Antibody variants against an ESX-1 secretion-associated protein

The starting design is an antibody Fv that lies across a helical face of an ESX-1 secretion-associated protein, holding it with all three VH loops and CDR-L3 of VL. Every structure here is computed, and every statement about binding is inferred from those models, with nothing measured. Residues are numbered sequentially along each chain, not by an antibody convention.

The target sequence: MTFGGFDVDTAVLRRQGQNFTDLGGDFAKASKQLESALEGLGEPWSDADFGDVFGEIYTPIRDGILASMDSLAERLQQIGHTLQDNARTYDASDTSNSGLLSGIAGQL

The starting design: VH: QVQLVQSGAEVKKPGASVKVSCKAFGYTFTRYIMHWVRQAPGQGLEWVGWIYPKTGVTNYAQKFQGRVTMTRDTSISTAYMELSRLRSDDTAVYYCAREGARHGYLDIWGQGTMVTVSS VL: DIQMTQSPSSVSASVGDRVTIACRASESIENNLNWYQQRPGKAPQLLIYAASTLQSGVPSRFSGSGSGTDFTLTINSLQPEDFATYYCQQDFRIRDTFGGGTKLEIK

This is the structural model for those sequences.
Amino acid sequence: MTFGGFDVDTAVLRRQGQNFTDLGGDFAKASKQLESALEGLGEPWSDADFGDVFGEIYTPIRDGILASMDSLAERLQQIGHTLQDNARTYDASDTSNSGLLSGIAGQL
Amino acid sequence: QVQLVQSGAEVKKPGASVKVSCKAFGYTFTRYIMHWVRQAPGQGLEWVGWIYPKTGVTNYAQKFQGRVTMTRDTSISTAYMELSRLRSDDTAVYYCAREGARHGYLDIWGQGTMVTVSS
Amino acid sequence: DIQMTQSPSSVSASVGDRVTIACRASESIENNLNWYQQRPGKAPQLLIYAASTLQSGVPSRFSGSGSGTDFTLTINSLQPEDFATYYCQQDFRIRDTFGGGTKLEIK
């Protein structure tokens, strides 16, 4: 049985889905390692003049960067899973292939 | 004292599922990635995957993709591995192991959970 | 995925001997290589990480060397408790892999 004649290669979708999932894993490990390294360094400004002012500016930026890395890891994994699910759906049905690709593009 | 304590041995029939638990003690559970590694009788170590408890992000070996699910409950510092559609060659000891904070080595291991799949 | 090949698969040796175990990666993993000891019926234990750094509490008779693709675990002056199986593991790529193991037996 031939599929509905679209040129979409589901093997490419599956491979790119795994690549996004792996990249999400890389960001999760990087976030863990960065957080651990920053904890190990402490707050070297705490004894300096204006150190409390610097700390109040720095801390939200540090926390925001770590949160952004964690969020990116989750989003990349979600994209990876979506690509793999769409590849499975494409193999089972050819009637919405252009709609599936448009949905993926809209998420990116 | 840092340690990982796993659930008890399981005997399952082919086609069933098994869920193994790993409870962490003595460290901040959400700060360390948890791995699952299995060992069939008389065989070597085989990596199954990992979960990052802070976010729930996972990565699985390709061999297990679609059959394994790793989850955690941060309120009780417990990681889980569920393996579905069991086959006789899934008979193994399943270990949880903690990854280091800055390195990918596995420094704390659970005692292992024997999963036997037989008809 | 990176394949890890250990050699030999087994070795027989006597207390006091020096033993060398090799691990080869299918592509460069820099120094991202760890060694584990597994005694019969026990969980593995970390011996060496980053190719050559001893884990806390590991006796100095254990040493690791190598980088890139070729790595070596050396045990100087074997003790009775060293008869076990040894595994290498790469942590360079997100999906880890272990070597097939080397069983060290008493002669």

In the middle of the site, VH Ile33, Trp50 and Tyr52 lie against the target stretch carrying Gly25, Lys29 and Lys32, and VH Glu99 pairs with both lysines. CDR-H2 also covers a second helical stretch, from target Asp70 to Gln77. Around this centre, basic side chains meet acidic ones: VH Arg31 with target Glu39, VH Lys54 with target Glu35 and Asp70, and VL Arg95 with target Asp22. Each variant is compared with the parent sequence, meaning the best design up to that point.

The first variant, VH Ala101 to Thr in CDR-H3, comes out behind in the prediction. The alanine only grazes target Lys32, Gln33 and Ser36, whereas threonine makes a hydrogen bond to Ser36. A gained bond does not explain the loss, though a branched side chain may sit awkwardly in this loop.

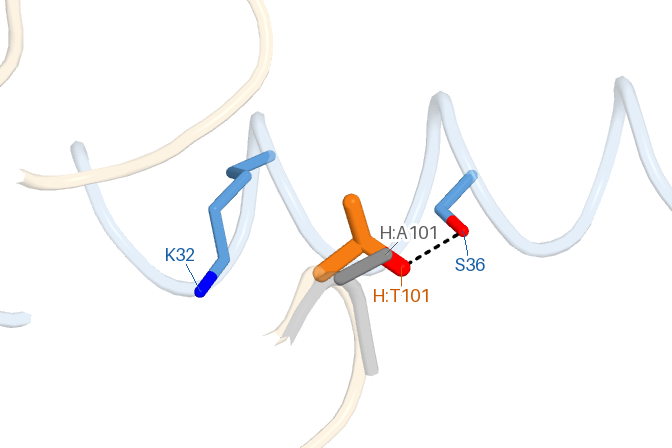
VH Ala101 to Thr beside target Lys32 and Ser36, with the old side chain gray, the new one orange and target residues blue. Only one of the repeated predictions is pictured each time, with dashes for its possible hydrogen bonds; some don't hold up in repeat predictions, and the text doesn't count them.

VL Ile94 to Val, in CDR-L3, is predicted to improve binding and is carried forward. Isoleucine rests against target Asp22, Gly25, Asp26 and Lys29, and valine keeps all but the lysine in this model. Glycine leaves the helix surface flat here, and the shorter branched side chain may settle onto it more easily.

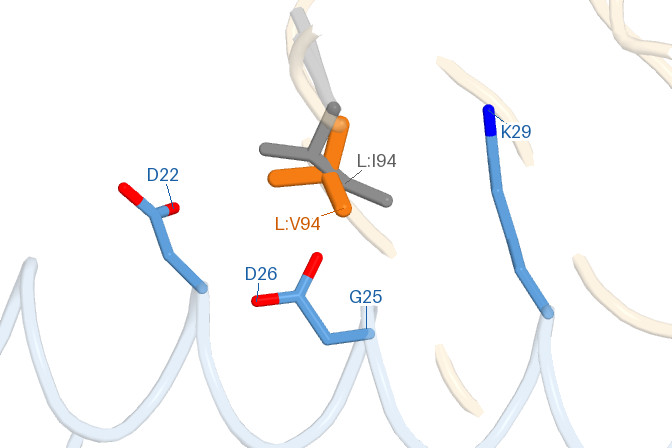
VL Ile94 to Val, with target Asp22, Gly25, Asp26 and Lys29.

Combining VH Asn59 to Lys with VH Arg102 to Tyr gives a variant that is far inferior by the score. In the parent sequence, VH Asn59 brushes target Thr21, Asp22 and Gly25, and VH Arg102 leans on target Ala37. The variant cannot be placed reliably on the target, so there are no new contacts to read, and either substitution could be responsible.

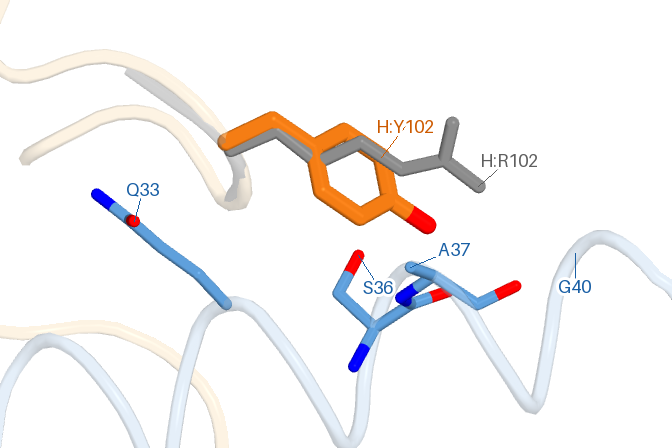
VH Arg102 to Tyr, overlaid on the parent pose near target Gln33, Ser36 and Ala37.

VL Val94 to Asp is predicted to be very harmful. Valine's packing against target Asp22, Gly25 and Asp26 gives way to a model with no dependable binding position. A carboxylate between those two aspartates would probably be repelled, and would also be costly to take out of water.

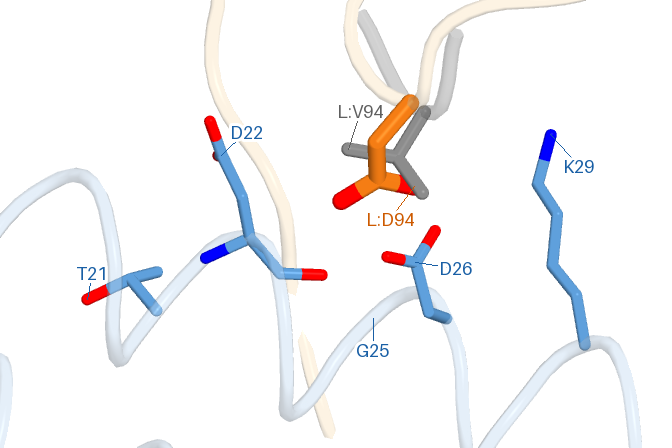
VL Val94 to Asp, overlaid on the parent pose near target Asp22, Gly25 and Asp26.

VH Lys54 to Tyr together with VL Val94 to Asn falls far behind in the prediction. The pair removes both the charge that bridges target Glu35 and Asp70 and the nonpolar contact over target Gly25, and no convincing complex results. Either loss could plausibly do the damage.

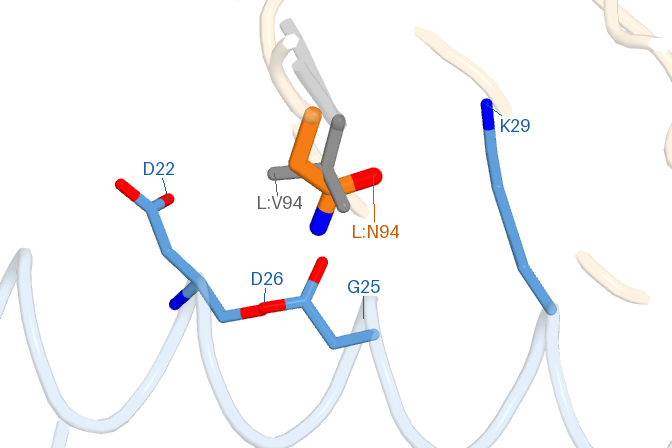
VL Val94 to Asn, overlaid on the parent pose near target Asp22, Gly25, Asp26 and Lys29.

On its own, VH Arg102 to Met is predicted to impair binding severely. Methionine might be expected to reproduce arginine's packing on target Ala37, yet the antibody's placement becomes uncertain. That modest contact does not account for so large an effect.

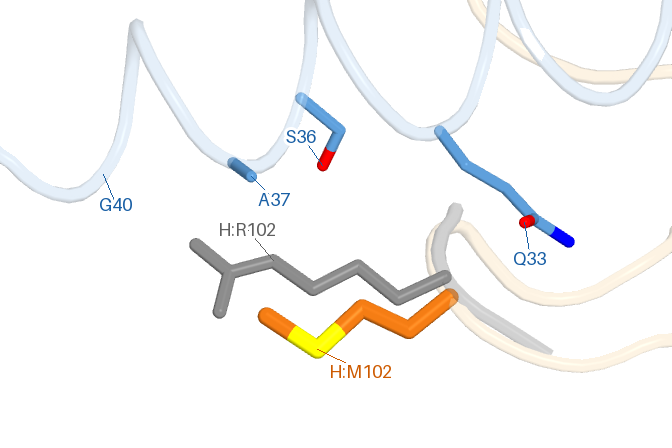
VH Arg102 to Met, overlaid on the parent pose near target Gln33, Ser36 and Ala37.

VH Ala101 to Leu with VH Arg102 to Ser also comes out far behind in the prediction. It adds bulk where alanine skims target Lys32, Gln33 and Ser36, and shortens the side chain that reaches target Ala37. The modelled arrangement is too unsure to interpret, and the two effects cannot be separated here.

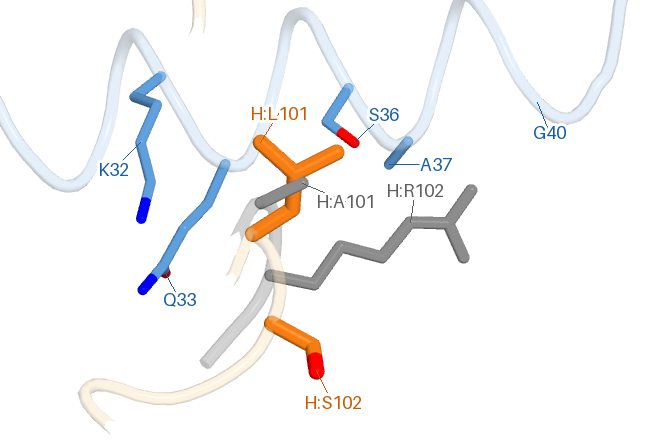
VH Ala101 to Leu and Arg102 to Ser, overlaid on the parent pose near target Lys32, Gln33, Ser36 and Ala37.

The next variant, VH Val57 to Lys with VL Arg95 to Lys, is greatly inferior by the score. The valine nestles against target Ala28, Ala73 and Glu74, and the arginine pairs with target Asp22, but with the two lysines no well-defined complex emerges. A long charged side chain may fit poorly beside the alanines, and lysine may not match arginine's salt-bridge geometry, though neither is tested alone.

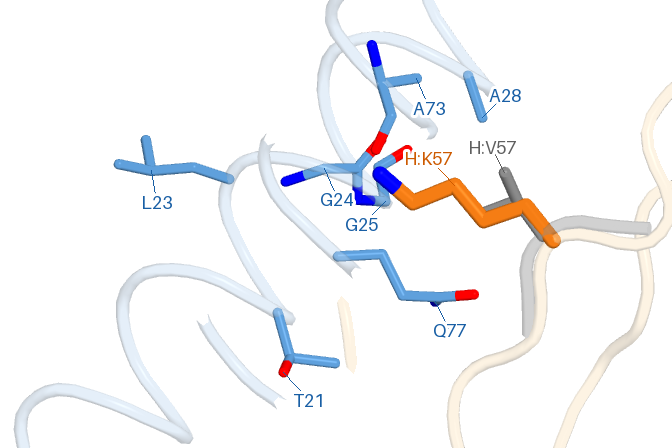
VH Val57 to Lys, overlaid on the parent pose near target Ala28, Ala73 and Gln77.

VH Arg102 to Ser with VH Gly104 to Asn is predicted to be helpful, and both enter the parent sequence. The serine gives up the packing on target Ala37 and only lightly meets Gln33 and Ser36. The asparagine forms a hydrogen bond to target Gln33, from a position where glycine has no consistent contact. That bond is an attractive explanation, since amides pair well with each other, but the gain belongs to the two substitutions together. Arginine is evidently not indispensable at VH position 102.

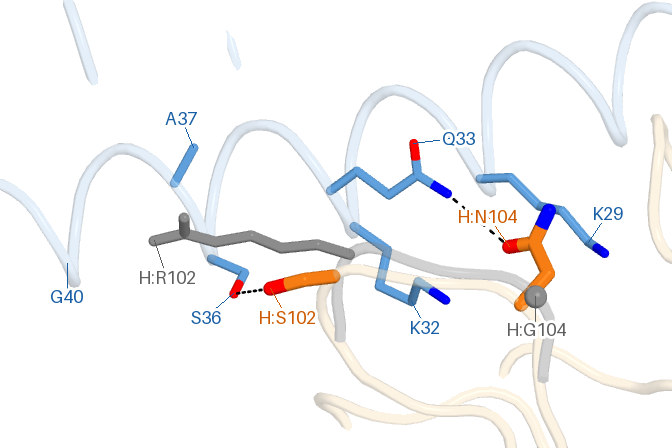
VH Arg102 to Ser and Gly104 to Asn, with target Gln33, Ser36 and Ala37.

VH Thr55 to Ser plus VH Glu99 to Asn is predicted to impair binding badly. The threonine lies against target Asp70 and Glu74, and the glutamate bridges target Lys29 and Lys32. Without them the antibody finds no trustworthy position. Losing the central negative charge is the likelier cause on chemical grounds, although the lost methyl group may matter too.

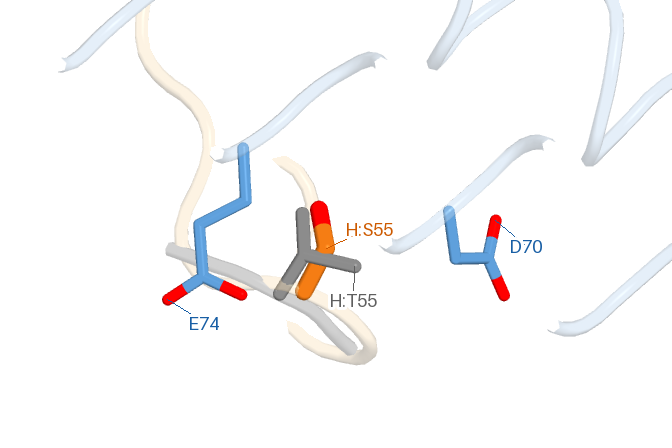
VH Thr55 to Ser, with target Asp70 and Glu74.

VH Tyr52 to Trp, in CDR-H2, is predicted to be harmless but brings no gain, so tyrosine stays. Both rings pack against target Ala28 and Lys32. Either aromatic face seems sufficient to cover the alanine methyl and the aliphatic part of the lysine.

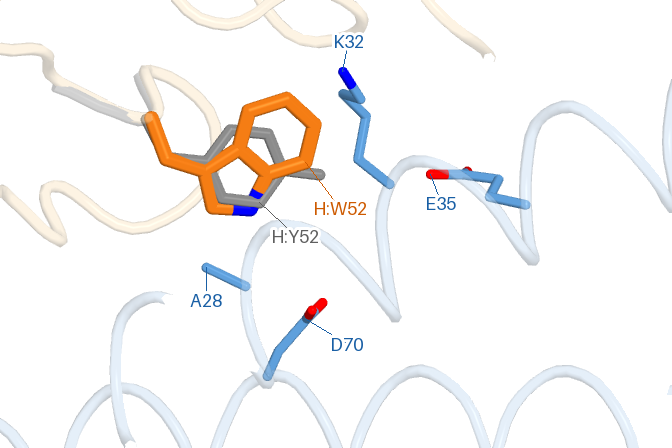
VH Tyr52 to Trp, with target Ala28, Lys32, Glu35 and Asp70.

At the same position, VH Tyr52 to Asp lands far behind in the prediction. The ring over target Ala28 and Lys32 is gone, and the docking becomes unreliable. Aspartate could in principle pair with the lysine, but it offers little packing surface and probably suffers from having target Glu35 and Asp70 nearby.

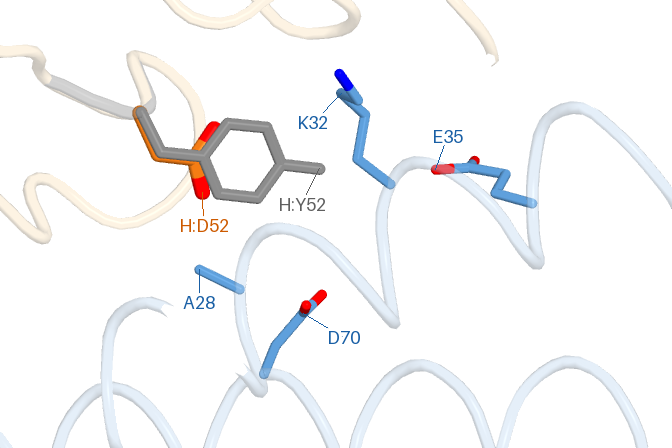
VH Tyr52 to Asp, overlaid on the parent pose near target Ala28, Lys32, Glu35 and Asp70.

VH Ala101 to Leu with VL Arg93 to Ser is much inferior by the score. In the parent sequence the alanine sits by target Lys32, Gln33 and Ser36, while the arginine makes a salt bridge to target Asp26 and a backbone hydrogen bond to Lys29. In the variant, the leucine has a backbone hydrogen bond to the distant target Arg14 and the serine bonds to target Asp22, so the antibody has shifted. Every variant that enlarges VH Ala101 fares worse, which suggests there is little room at that position.

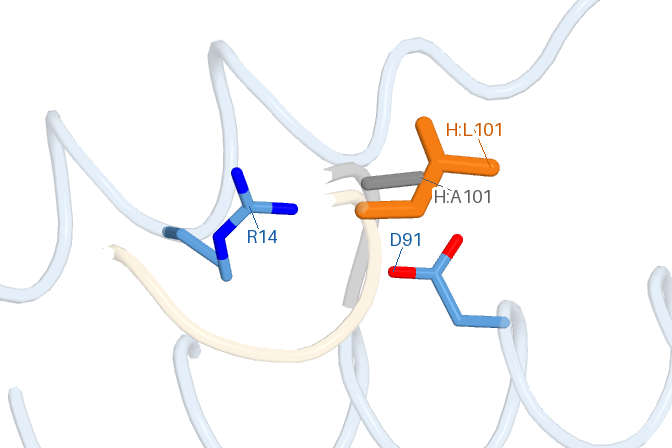
VH Ala101 to Leu near target Arg14 and Asp91, with the parent antibody overlaid on the variant's pose.

VH Thr55 to Ile comes out ahead in the prediction and joins the parent sequence. Both residues pack against target Asp70 and Glu74, so no new partner explains the gain. Isoleucine probably covers the carbon portions of these side chains more fully, since even acidic residues offer some nonpolar surface.

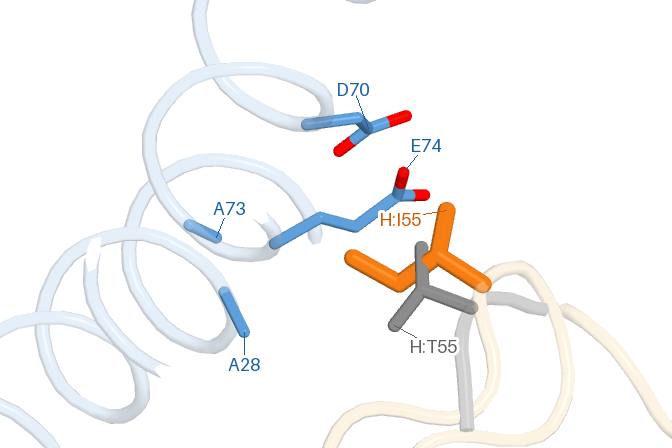
VH Thr55 to Ile, with target Ala28, Asp70, Ala73 and Glu74.

VH Tyr52 to Gln is predicted to be harmful. Glutamine keeps the contact with target Ala28 but loses the one with Lys32. Taken with the tolerated tryptophan and the much poorer aspartate, this points to a preference for a broad ring that spans both residues.

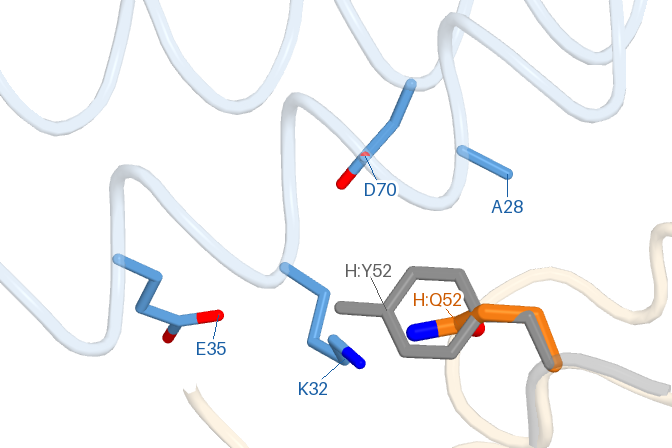
VH Tyr52 to Gln, with target Ala28, Lys32, Glu35 and Asp70.

VH Gly56 to Ala with VL Arg93 to Ser comes out about level in the prediction, and neither is kept. Alanine, like glycine, hardly reaches target Gln77. The serine loses arginine's bonds to target Asp26 and Lys29, and VL Val94 loses a contact with Lys29 that it makes in the current parent sequence. These interactions seem to matter less than their appearance suggests, unless the alanine compensates. That makes VH Leu101 the stronger suspect in the earlier pairing with this serine.

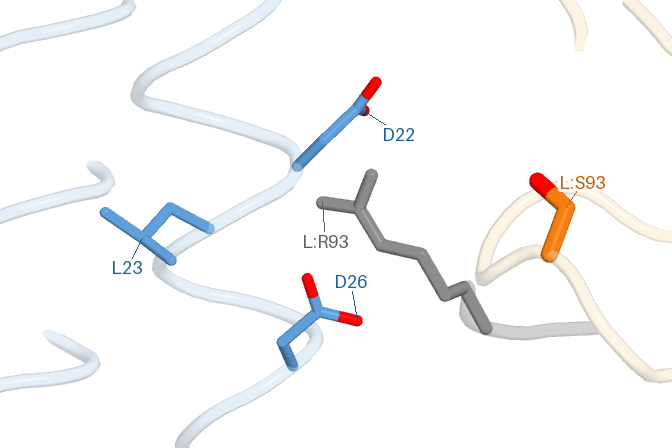
VL Arg93 to Ser, with target Asp22, Leu23 and Asp26.

VL Arg95 to Ala is inferior by the score. Arginine lies along target Gln18 and Asp22 and forms a salt bridge with the latter, whereas alanine makes no lasting contact. VL Arg93 also loses its bonds to target Asp26 and Lys29, and VL Val94 its packing on that lysine. VL Arg95 may therefore help hold the whole of CDR-L3 against the helix.

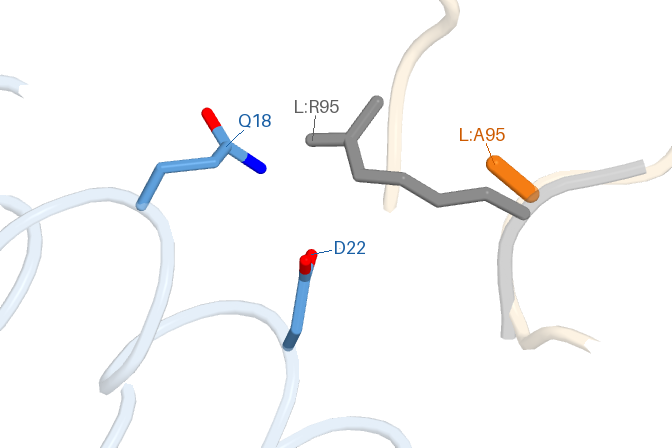
VL Arg95 to Ala, with target Gln18 and Asp22.

VH Gly56 to Ala with VH Thr58 to Val is predicted to be neutral, leaving the parent sequence unchanged. The alanine loses glycine's marginal contact with target Gln77, while the valine keeps threonine's hydrogen bond to the same residue. That bond runs through the backbone, which is presumably why the hydroxyl can be spared.

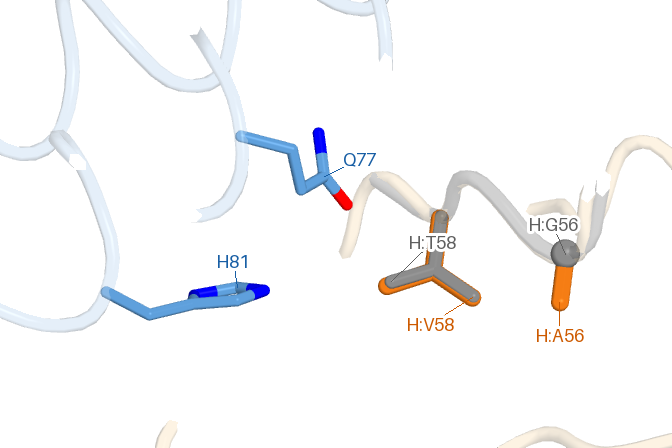
VH Gly56 to Ala and Thr58 to Val, with target Gln77 and His81.

The best design of the series carries VH Thr55 to Ile, VH Arg102 to Ser, VH Gly104 to Asn and VL Ile94 to Val. It comes out far ahead of the starting design in the prediction, although its interface is modelled with only moderate confidence.

Its sequence: VH: QVQLVQSGAEVKKPGASVKVSCKAFGYTFTRYIMHWVRQAPGQGLEWVGWIYPKIGVTNYAQKFQGRVTMTRDTSISTAYMELSRLRSDDTAVYYCAREGASHNYLDIWGQGTMVTVSS VL: DIQMTQSPSSVSASVGDRVTIACRASESIENNLNWYQQRPGKAPQLLIYAASTLQSGVPSRFSGSGSGTDFTLTINSLQPEDFATYYCQQDFRVRDTFGGGTKLEIK

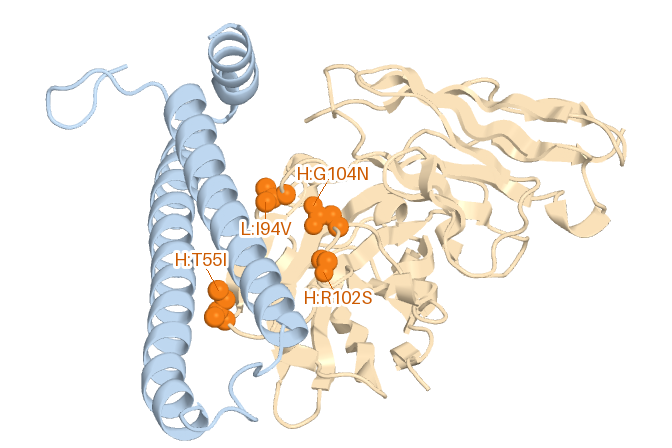
The whole final complex, with the target pale blue, the antibody pale orange and the side chains that differ from the start as orange spheres.

Against this target, the predictions favor close packing on the helices, with complementary charges placed around it. VH Ile33, Trp50 and an aromatic residue at VH position 52 cover target Gly25, Ala28, Lys29 and Lys32. Branched nonpolar side chains suit the neighbouring surfaces: VL Val94 over target Gly25, VH Ile55 against target Asp70 and Glu74, and VH Val57 beside target Ala28 and Ala73. In CDR-H3, the favored arrangement is a small VH Ala101 with the pair Ser102 and Asn104, the latter bonding to target Gln33.

Among the charges, the models retain VH Glu99 between target Lys29 and Lys32, VH Lys54 at target Glu35 and Asp70, VH Arg31 now also at Glu35, and VL Arg95 at target Asp22. Of these, only VL Arg95 is tested by a substitution of its own. VL Arg93 and VH positions 56 and 58 appear more forgiving. The predictions argue against aspartate at VH 52 or VL 94, losing the ring at VH 52, adding bulk at VH 101 and truncating VL Arg95. They also call for care at VH 102, where replacing arginine is favored only as serine alongside VH Asn104.